# Editing a minibinder against a Pseudomonas carrier domain

A leucine on the face of a helix lies at the centre of the binding site, with hydrophobic and hydroxyl-bearing neighbours around it and acidic residues farther out. It belongs to the target, a carrier domain-containing protein from Pseudomonas.

Target sequence: MEDKVLRLIEEAMEADEGSLSRGQNLDWDSIAVLTFMSLADEHLGKTLAANRLNGCKTVDDVITLVTEQ

Starting minibinder, 94 residues: SEEEKKELAEMLRRLAPTLVRAIAEMPEIPVEKLAKFLVKRVRQITRGFSRELSDWVVEELIEKLEELEEEGVEDTGEIVEMLLDFIDEVENNN

Structure prediction before any mutation:
């Protein structure tokens, strides 16, 4: 689960596979956030709130948010 | 093929709830950003389909978004309406 979430974050940010780590600061814009919401629905079956994702500061924050669902 | 179009339309329909939630949660989001999001996601989704269908879908989406821009549309709800109509076109080979 956690690795799958990490791959989707990378895809949403158009980052190279394997380029992000859990402790890394997440500096993503609204397009990346929307993209991740869509990817999470498609690949994880998770419905995520944009305001919660906008509040995430690190890659680890996003992983935690997804796994709470 | 008709099965391919149905499958693509089903995948594209998943975008509508995400778009609606984004608009509700970020009511000040510019139509331009929603348009860029849609083009990006549709390009990604169509990669699993034939090149002919993928190219047509992406080109038609861009054209419809450009029409909204030319009309000066600032209502994000109109993007949602356009998307739903567009998906019906994809499924029905319009």
């Amino acid at each position: 689960m956690e690795d799958k979430v990490l791959r989707l974050i990378e895809e949403a940010m158009e980052a190279d596979e394997g380029s992000l780590s859990r402790g890394q600061n997440l500096d993503w814009d609204s397009i990346a956030v929307l993209t991740f919401m869509s990817l999470a629905d498609e690949h994880l079956g998770k419905t995520l709130a944009a305001n919660r994702l906008n509040g995430c500061k690190t890659v680890d924050d996003v992983i935690t948010l997804v796994t709470e669902q | 093929s008709e099965e391919e179009k149905k499958e693509l339309a089903e995948m594209l329909r998943r975008l509508a709830p995400t778009l609606v939630r984004a608009i509700a949660e970020m009511p000040e989001i510019p139509v331009e950003k929603l348009a860029k999001f849609l083009v990006k996601r549709v390009r990604q989704i169509t990669r699993g389909f034939s090149r002919e269908l993928s190219d047509w879908v992406v080109e038609e989406l861009i054209e419809k978004l450009e029409e909204l821009e030319e009309e000066g549309v600032e209502d994000t709800g109109e993007i949602v309406e356009m998307l739903l109509d567009f998906i019906d076109e994809v499924e029905n080979n319009n």

All structures and changes in binding described here are computed predictions, not measurements.

At the outset, binder Ala22, Met26 and Phe37 surround this leucine, target Leu34, while binder Lys40 and Arg41 pair with target Glu14 and Glu42. Each design is made from, and compared with, the best so far, called the template. Edits always refer to binder residues.

## Thr18 to Val and Lys33 to Arg

Introduced into the binder, Thr18 to Val and Lys33 to Arg leave predicted affinity about the same. In the first helix, valine rests against target Met37 and Ser38, as the similarly shaped threonine does. In the second, arginine keeps lysine's hydrogen bond to target Ser30 and also reaches Ile31. The template is unchanged.

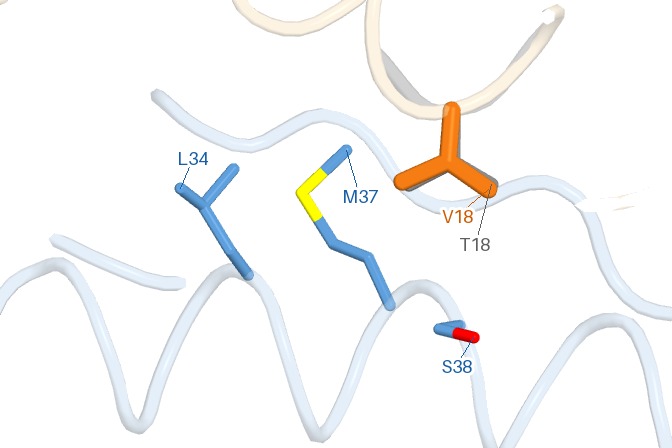
Thr18 to Val near target Leu34, Met37 and Ser38, with the old side chain gray, the new one orange and target residues blue. Dashes in these pictures mark polar contacts in a single prediction; the text counts only contacts that most of the models share.

## Arg21 to His and Glu25 to Ala

For Arg21 to His with Glu25 to Ala, the model expects binding to hold. These first-helix edits give up packing against target Thr47 and Ala49, along with hydrogen bonds to the backbone of Ala50 and Asn51. That edge of the site may contribute little, or a new contact between binder Leu19 and target Leu34 may compensate. Neither edit is kept.

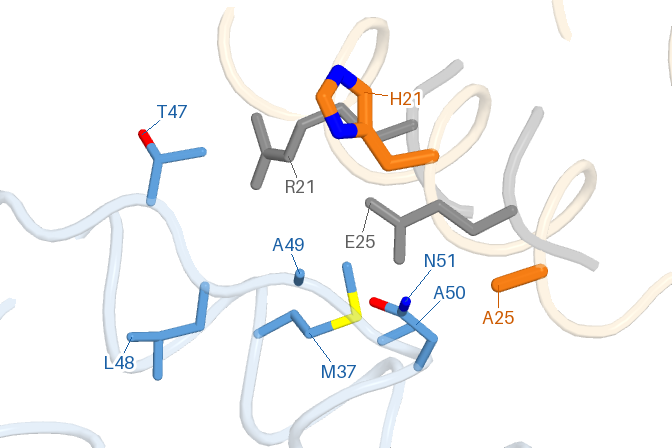
Arg21 to His and Glu25 to Ala beside target Met37 and Thr47 through Asn51.

## Met26 to Phe and Arg41 to Asn

With Met26 to Phe and Arg41 to Asn, computed binding strength is far lower than for the template. No reliable complex emerges. Asparagine is short and neutral, so it probably cannot replace arginine's salt bridge to target Glu42 and hydrogen bond to Ser38, though the bulkier loop residue at binder position 26 may share the blame.

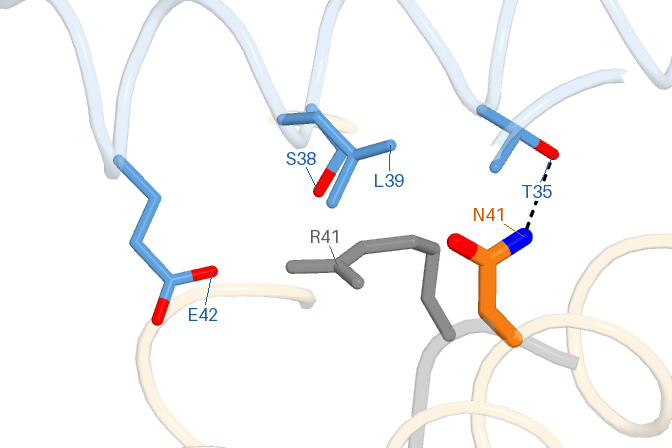
Arg41 to Asn with target Thr35, Ser38, Leu39 and Glu42.

## Phe37 to Gln and Val90 to Ile

For the variant with Phe37 to Gln and Val90 to Ile, the modelled interface binds worse. From the second helix, phenylalanine covers target Leu34, Thr35 and Ser38, whereas glutamine keeps only Thr35. Binder position 90, in the fourth helix, makes no lasting contact either way, so the lost aromatic packing is the likelier cause.

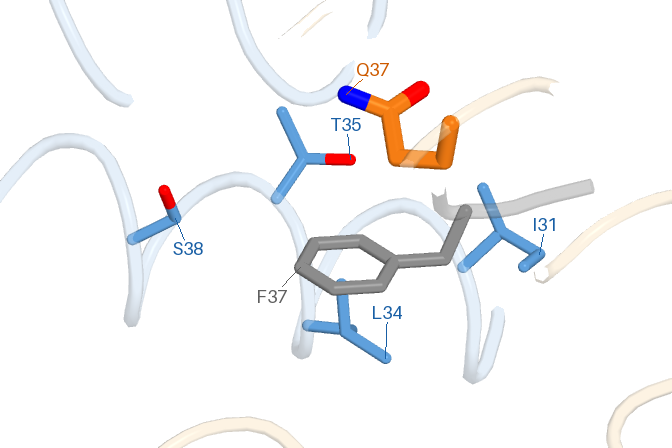
Phe37 to Gln against target Ile31, Leu34, Thr35 and Ser38.

## Ala22 to Gly, Leu34 to Ile and Ile45 to Met

The design with Ala22 to Gly, Leu34 to Ile and Ile45 to Met is expected to bind more tightly than the template. None of the new residues does more than graze the target. Elsewhere, binder Arg21, Ile29 and Lys33 gain packing against target Met37, Ser30 and Ile31, respectively, although Lys33 loses its hydrogen bond. Removing alanine's methyl group from beside target Leu34 may let the binder settle differently, but no edit is tested alone. All three enter the template.

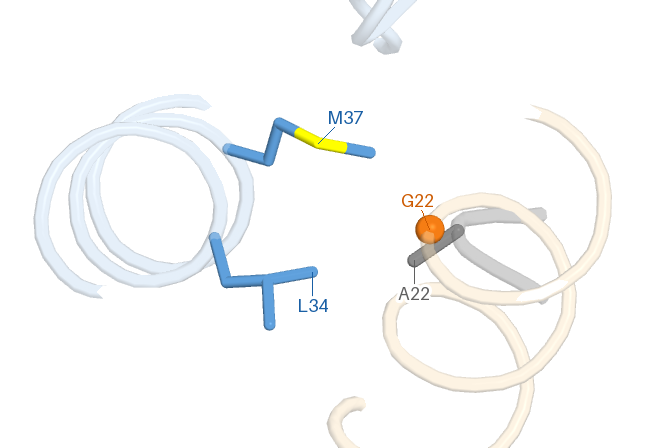
Ala22 to Gly opposite target Leu34 and Met37.

## Arg21 to Tyr and Gln44 to Leu

Together, Arg21 to Tyr and Gln44 to Leu give a predicted affinity that is severely compromised. Tyrosine loses arginine's contacts with target Met37 and Thr47, and leucine, in the second helix, only brushes target Glu11, against which glutamine packs. Flexible polar side chains may suit these margins better, and new contacts with target Asp41 do not make up the loss.

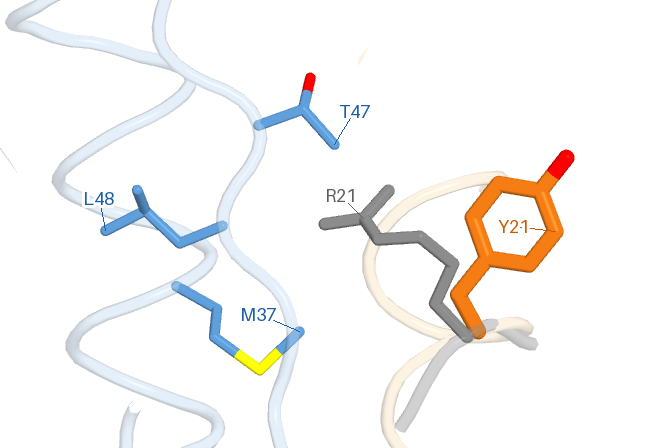
Arg21 to Tyr near target Met37, Thr47 and Leu48.

## Glu25 to Pro, Ile29 to Ala and Arg41 to Pro

For Glu25 to Pro, Ile29 to Ala and Arg41 to Pro, the model expects binding to fall steeply. The binder cannot be placed with confidence. The edits remove side chains that meet target Ala50, Ser30 and Glu42, and proline, lacking a backbone amide hydrogen, probably disturbs both interface helices.

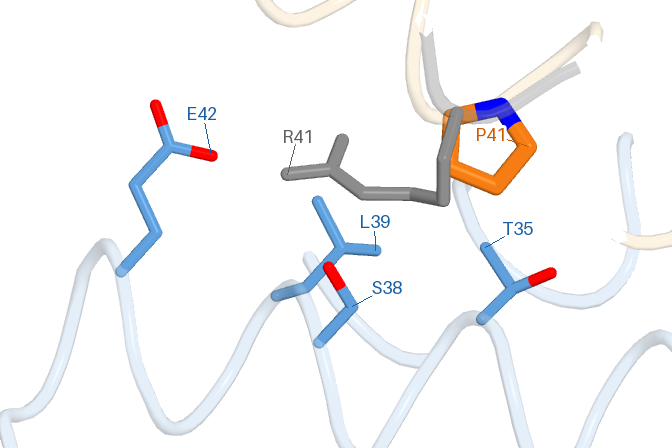
Arg41 to Pro, laid onto the template's pose, with target Thr35, Ser38, Leu39 and Glu42.

## Pro17 to Gly, Thr18 to Val and Lys33 to Arg

With Pro17 to Gly, Thr18 to Val and Lys33 to Arg, predicted binding strength is higher than for the template. Valine adds target Asp41 to the contacts with Met37 and Ser38, and arginine forms a salt bridge with target Asp29 while staying against Ile31. These two edits were neutral in the first design, so the gain may depend on the intervening edits or on Gly17, which has no stable target contact but rids the first helix of a proline. All three are carried forward.

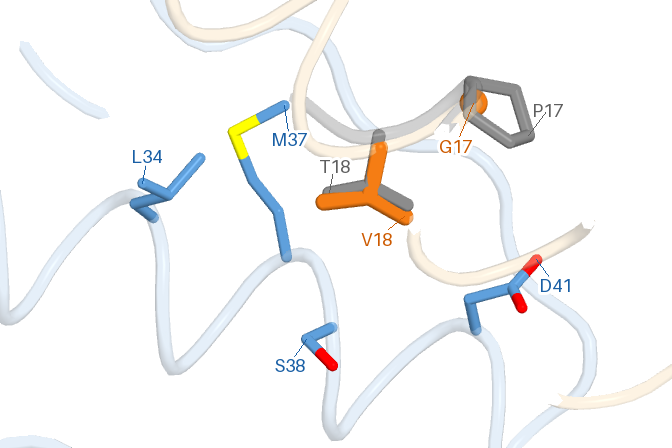
Thr18 to Val and Pro17 to Gly with target Leu34, Met37, Ser38 and Asp41.

## Glu28 to Arg, Ile29 to Ala and Arg41 to Leu

With Glu28 to Arg, Ile29 to Ala and Arg41 to Leu, the interface is predicted to bind far worse. No dependable arrangement is found. In the template, the two loop residues engage target Ser30, with isoleucine also reaching Ile31. Leucine at binder position 41 cannot reproduce arginine's polar bonds to target Ser38 and Glu42, so both ends of the interface probably suffer.

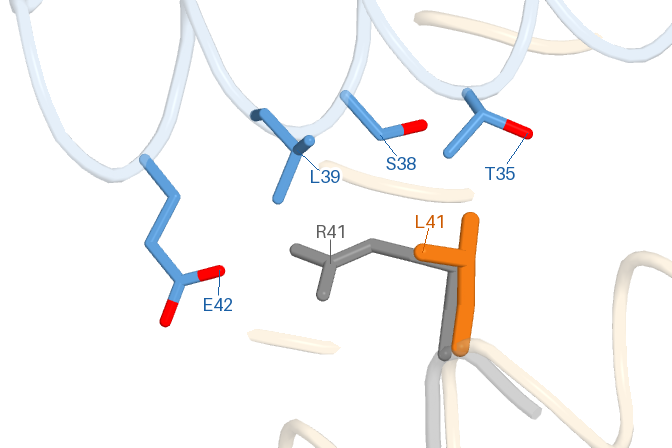
Arg41 to Leu beside target Thr35, Ser38, Leu39 and Glu42.

## Phe37 to Ile, Lys40 to Arg and Arg41 to Tyr

The variant with Phe37 to Ile, Lys40 to Arg and Arg41 to Tyr should, by prediction, bind far less tightly than the template. Its placement is uncertain. Binder position 40 keeps the charge that pairs with target Glu14, so suspicion falls more on losing the ring over target Leu34 and the salt bridge to Glu42.

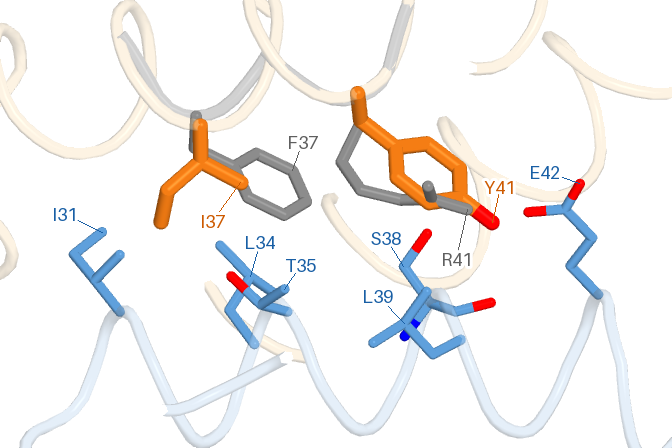
Arg41 to Tyr and Phe37 to Ile, laid onto the template's pose, near target Leu34, Thr35, Ser38 and Glu42.

## Met11 to Asn and Ile29 to Asn

Introducing Met11 to Asn and Ile29 to Asn compromises computed affinity. The loop trades packing against target Ser30 and Ile31 for a hydrogen bond to Ser30, apparently a poor exchange beside a hydrophobic side chain. In the first helix, binder position 11 loses only a faint contact with target Glu42, although asparagine could also weaken that helix.

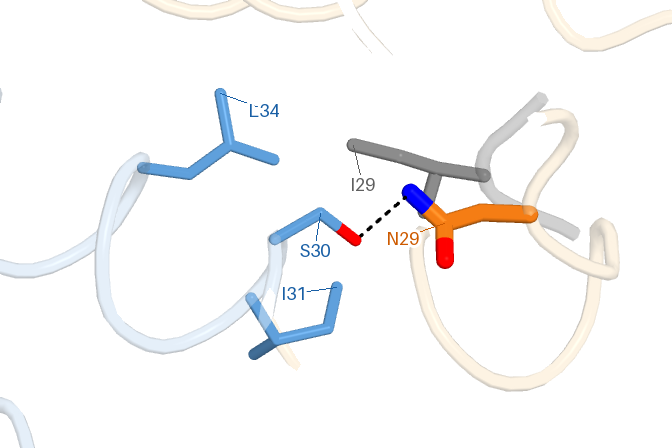
Ile29 to Asn with target Ser30, Ile31 and Leu34.

## Val18 to Ser, Ile34 to Leu and Lys40 to Asn

For Val18 to Ser, Ile34 to Leu and Lys40 to Asn, binding is expected to drop sharply. Serine merely skims target Met37, Ser38 and Asp41, and asparagine loses the salt bridge to target Glu14. Either loss could matter. Binder position 34 remains marginal to the interface on returning to leucine.

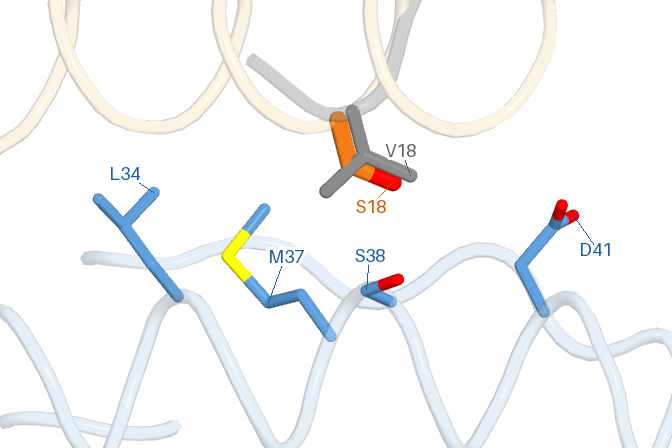
Val18 to Ser facing target Leu34, Met37, Ser38 and Asp41.

## Glu25 to Asp, Ile29 to Ala and Arg41 to Tyr

With Glu25 to Asp, Ile29 to Ala and Arg41 to Tyr, modelled binding strength is far below the template's. The shorter aspartate loses the hydrogen bonds to the backbone of target Ala50 and Asn51, and alanine lets go of target Ser30 and Ile31. Tyrosine hydrogen-bonds to target Glu42 and the backbone of Ser38 and Leu39, but offers no charge pairing. Its bonds evidently do not offset the combined losses.

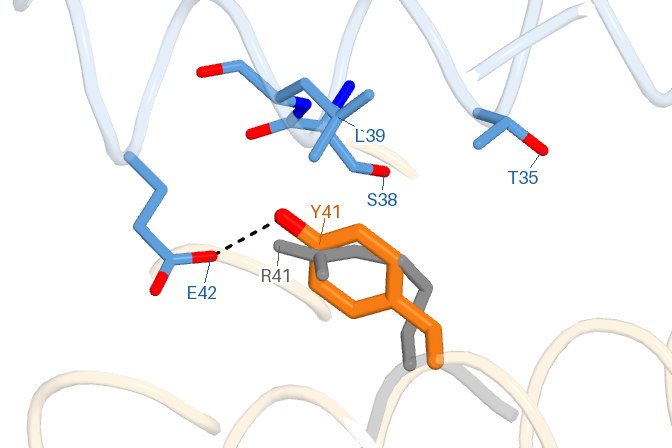
Arg41 to Tyr among target Thr35, Ser38, Leu39 and Glu42.

## Met26 to Val, Ile29 to Trp and Arg41 to Asn

With Met26 to Val, Ile29 to Trp and Arg41 to Asn, the computed interface binds far worse. There is no trustworthy complex to inspect. Valine shortens a side chain that spans target Ser30, Val33, Leu34 and Ala50, tryptophan may crowd the loop, and the charge facing target Glu42 is again absent.

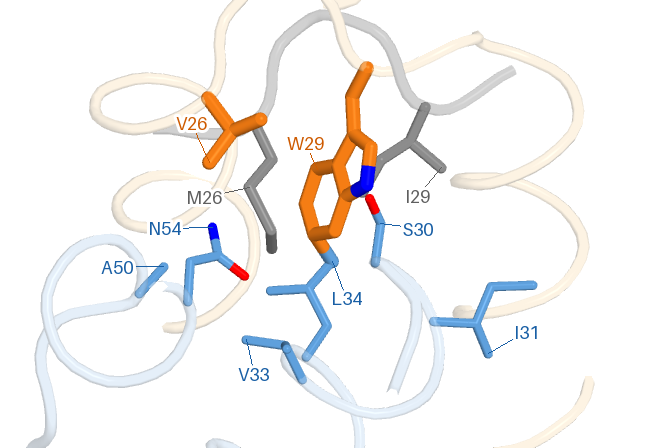
Met26 to Val and Ile29 to Trp near target Ser30, Ile31, Val33, Leu34 and Ala50.

## Val18 to Ile, Leu19 to Ile and Ile29 to Ser

The design with Val18 to Ile, Leu19 to Ile and Ile29 to Ser is expected to bind less tightly than the template. Binder Ile18 keeps valine's partners, and position 19 still only grazes target Leu34. The clearest local change is at binder Ser29, which gives up the packing against target Ser30 and Ile31, again suggesting that the loop benefits from an aliphatic side chain here.

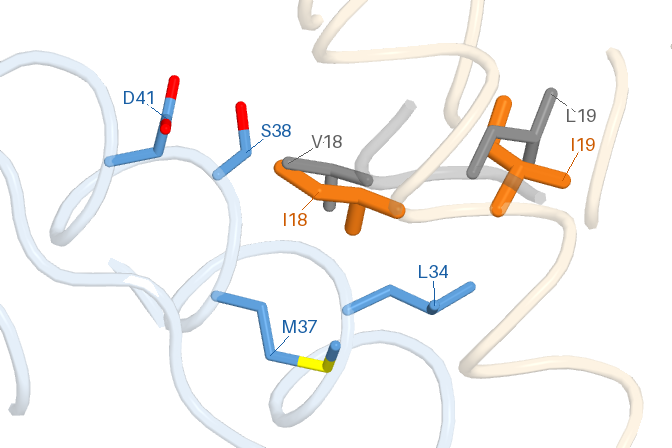
Val18 to Ile and Leu19 to Ile with target Leu34, Met37, Ser38 and Asp41.

## Lys5 to Ser and Met26 to Glu

Introduced into the binder, Lys5 to Ser and Met26 to Glu give an improved predicted affinity. Glutamate exchanges methionine's broad packing for a hydrogen bond to target Ser30, while binder Val18 gains target Leu34 and binder Arg21 regains target Met37. A carboxylate is a good partner for serine and may help seat the loop. Binder position 5 makes no persistent contact, though an indirect effect cannot be excluded. Both edits join the template.

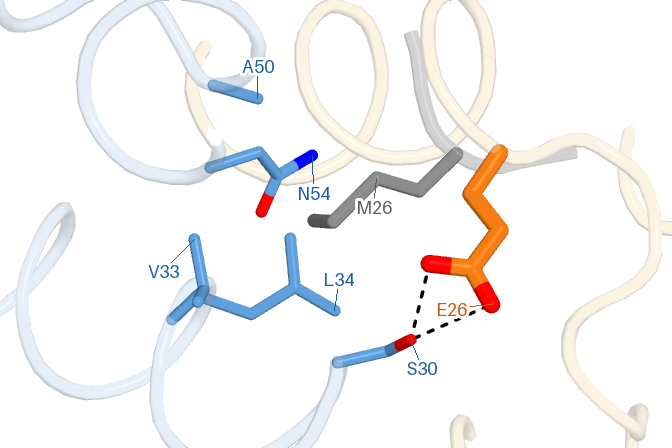
Met26 to Glu beside target Ser30, Val33, Leu34, Ala50 and Asn54.

## Glu2 to Pro and Ile87 to Val

For Glu2 to Pro with Ile87 to Val, the model expects little change in binding. Neither position, in the first and fourth helices respectively, engages the target, and proline is usually tolerated at the start of a helix. The template stands.

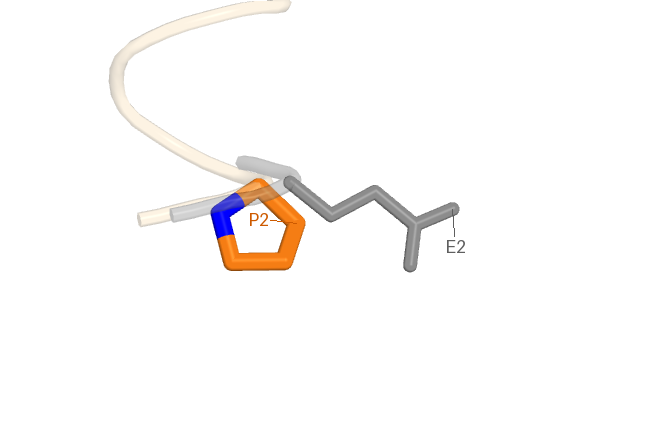
Glu2 to Pro, with no target residue close enough to be drawn.

## Leu19 to Phe, Glu25 to His and Arg33 to Glu

With Leu19 to Phe, Glu25 to His and Arg33 to Glu, predicted binding strength is far lower than for the template. Binder Glu33 still meets target Ile31, but the salt bridge to target Asp29 is gone, and the two acids may repel. Histidine also loses target Ala50 and Asn51, while phenylalanine gains no firm contact with target Leu34.

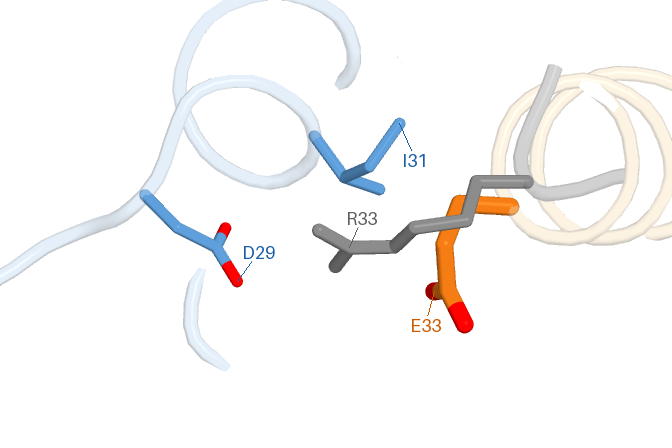
Arg33 to Glu opposite target Asp29 and Ile31.

## What the target wants from a binder

The best design carries Lys5 to Ser, Pro17 to Gly, Thr18 to Val, Ala22 to Gly, Met26 to Glu, Lys33 to Arg, Leu34 to Ile and Ile45 to Met. It is predicted to bind far better than the starting design, with a confidently modelled interface.

Final sequence: SEEESKELAEMLRRLAGVLVRGIAEEPEIPVERIAKFLVKRVRQMTRGFSRELSDWVVEELIEKLEELEEEGVEDTGEIVEMLLDFIDEVENNN

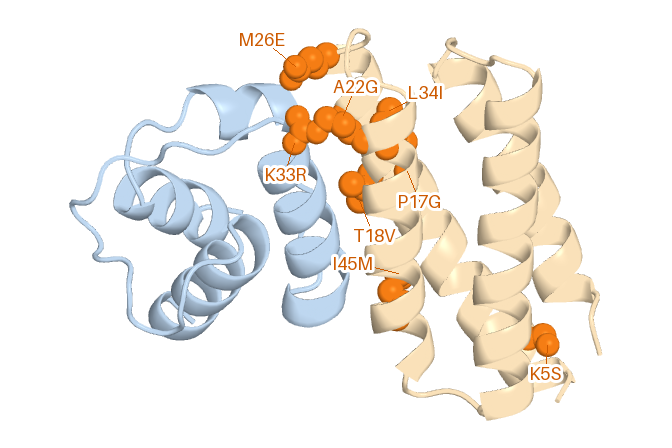
The final complex, with the target pale blue, the binder pale orange and side chains that differ from the start as orange spheres.

The predictions favor a nonpolar centre: an aromatic ring at binder position 37 over target Ile31, Leu34 and Thr35, valine at position 18 against target Leu34, Met37 and Ser38, and isoleucine at position 29 beside target Ser30. They also favor a hydrogen-bond acceptor for that serine, supplied by binder Glu26. Glycines at binder positions 17 and 22 accompany gains, though their separate roles are unresolved.

Around this centre, they favor positive charges facing the target's acids. Binder Arg14, Arg33, Lys40 and Arg41 pair with target Asp41, Asp29, Glu14 and Glu42, respectively. Binder Arg21 and Glu25 line an edge that tolerates histidine and alanine together, but other replacements there accompany large losses.

The predictions argue most consistently against replacing binder Arg41 or Ile29, since every design lacking the arginine fares far worse and every one lacking the isoleucine also loses ground. They further discourage glutamine at binder position 37, serine at 18, an acid at 33, a neutral residue at 40 and proline at 25 or 41. Because each design combines edits, these preferences remain inferences from groups of changes.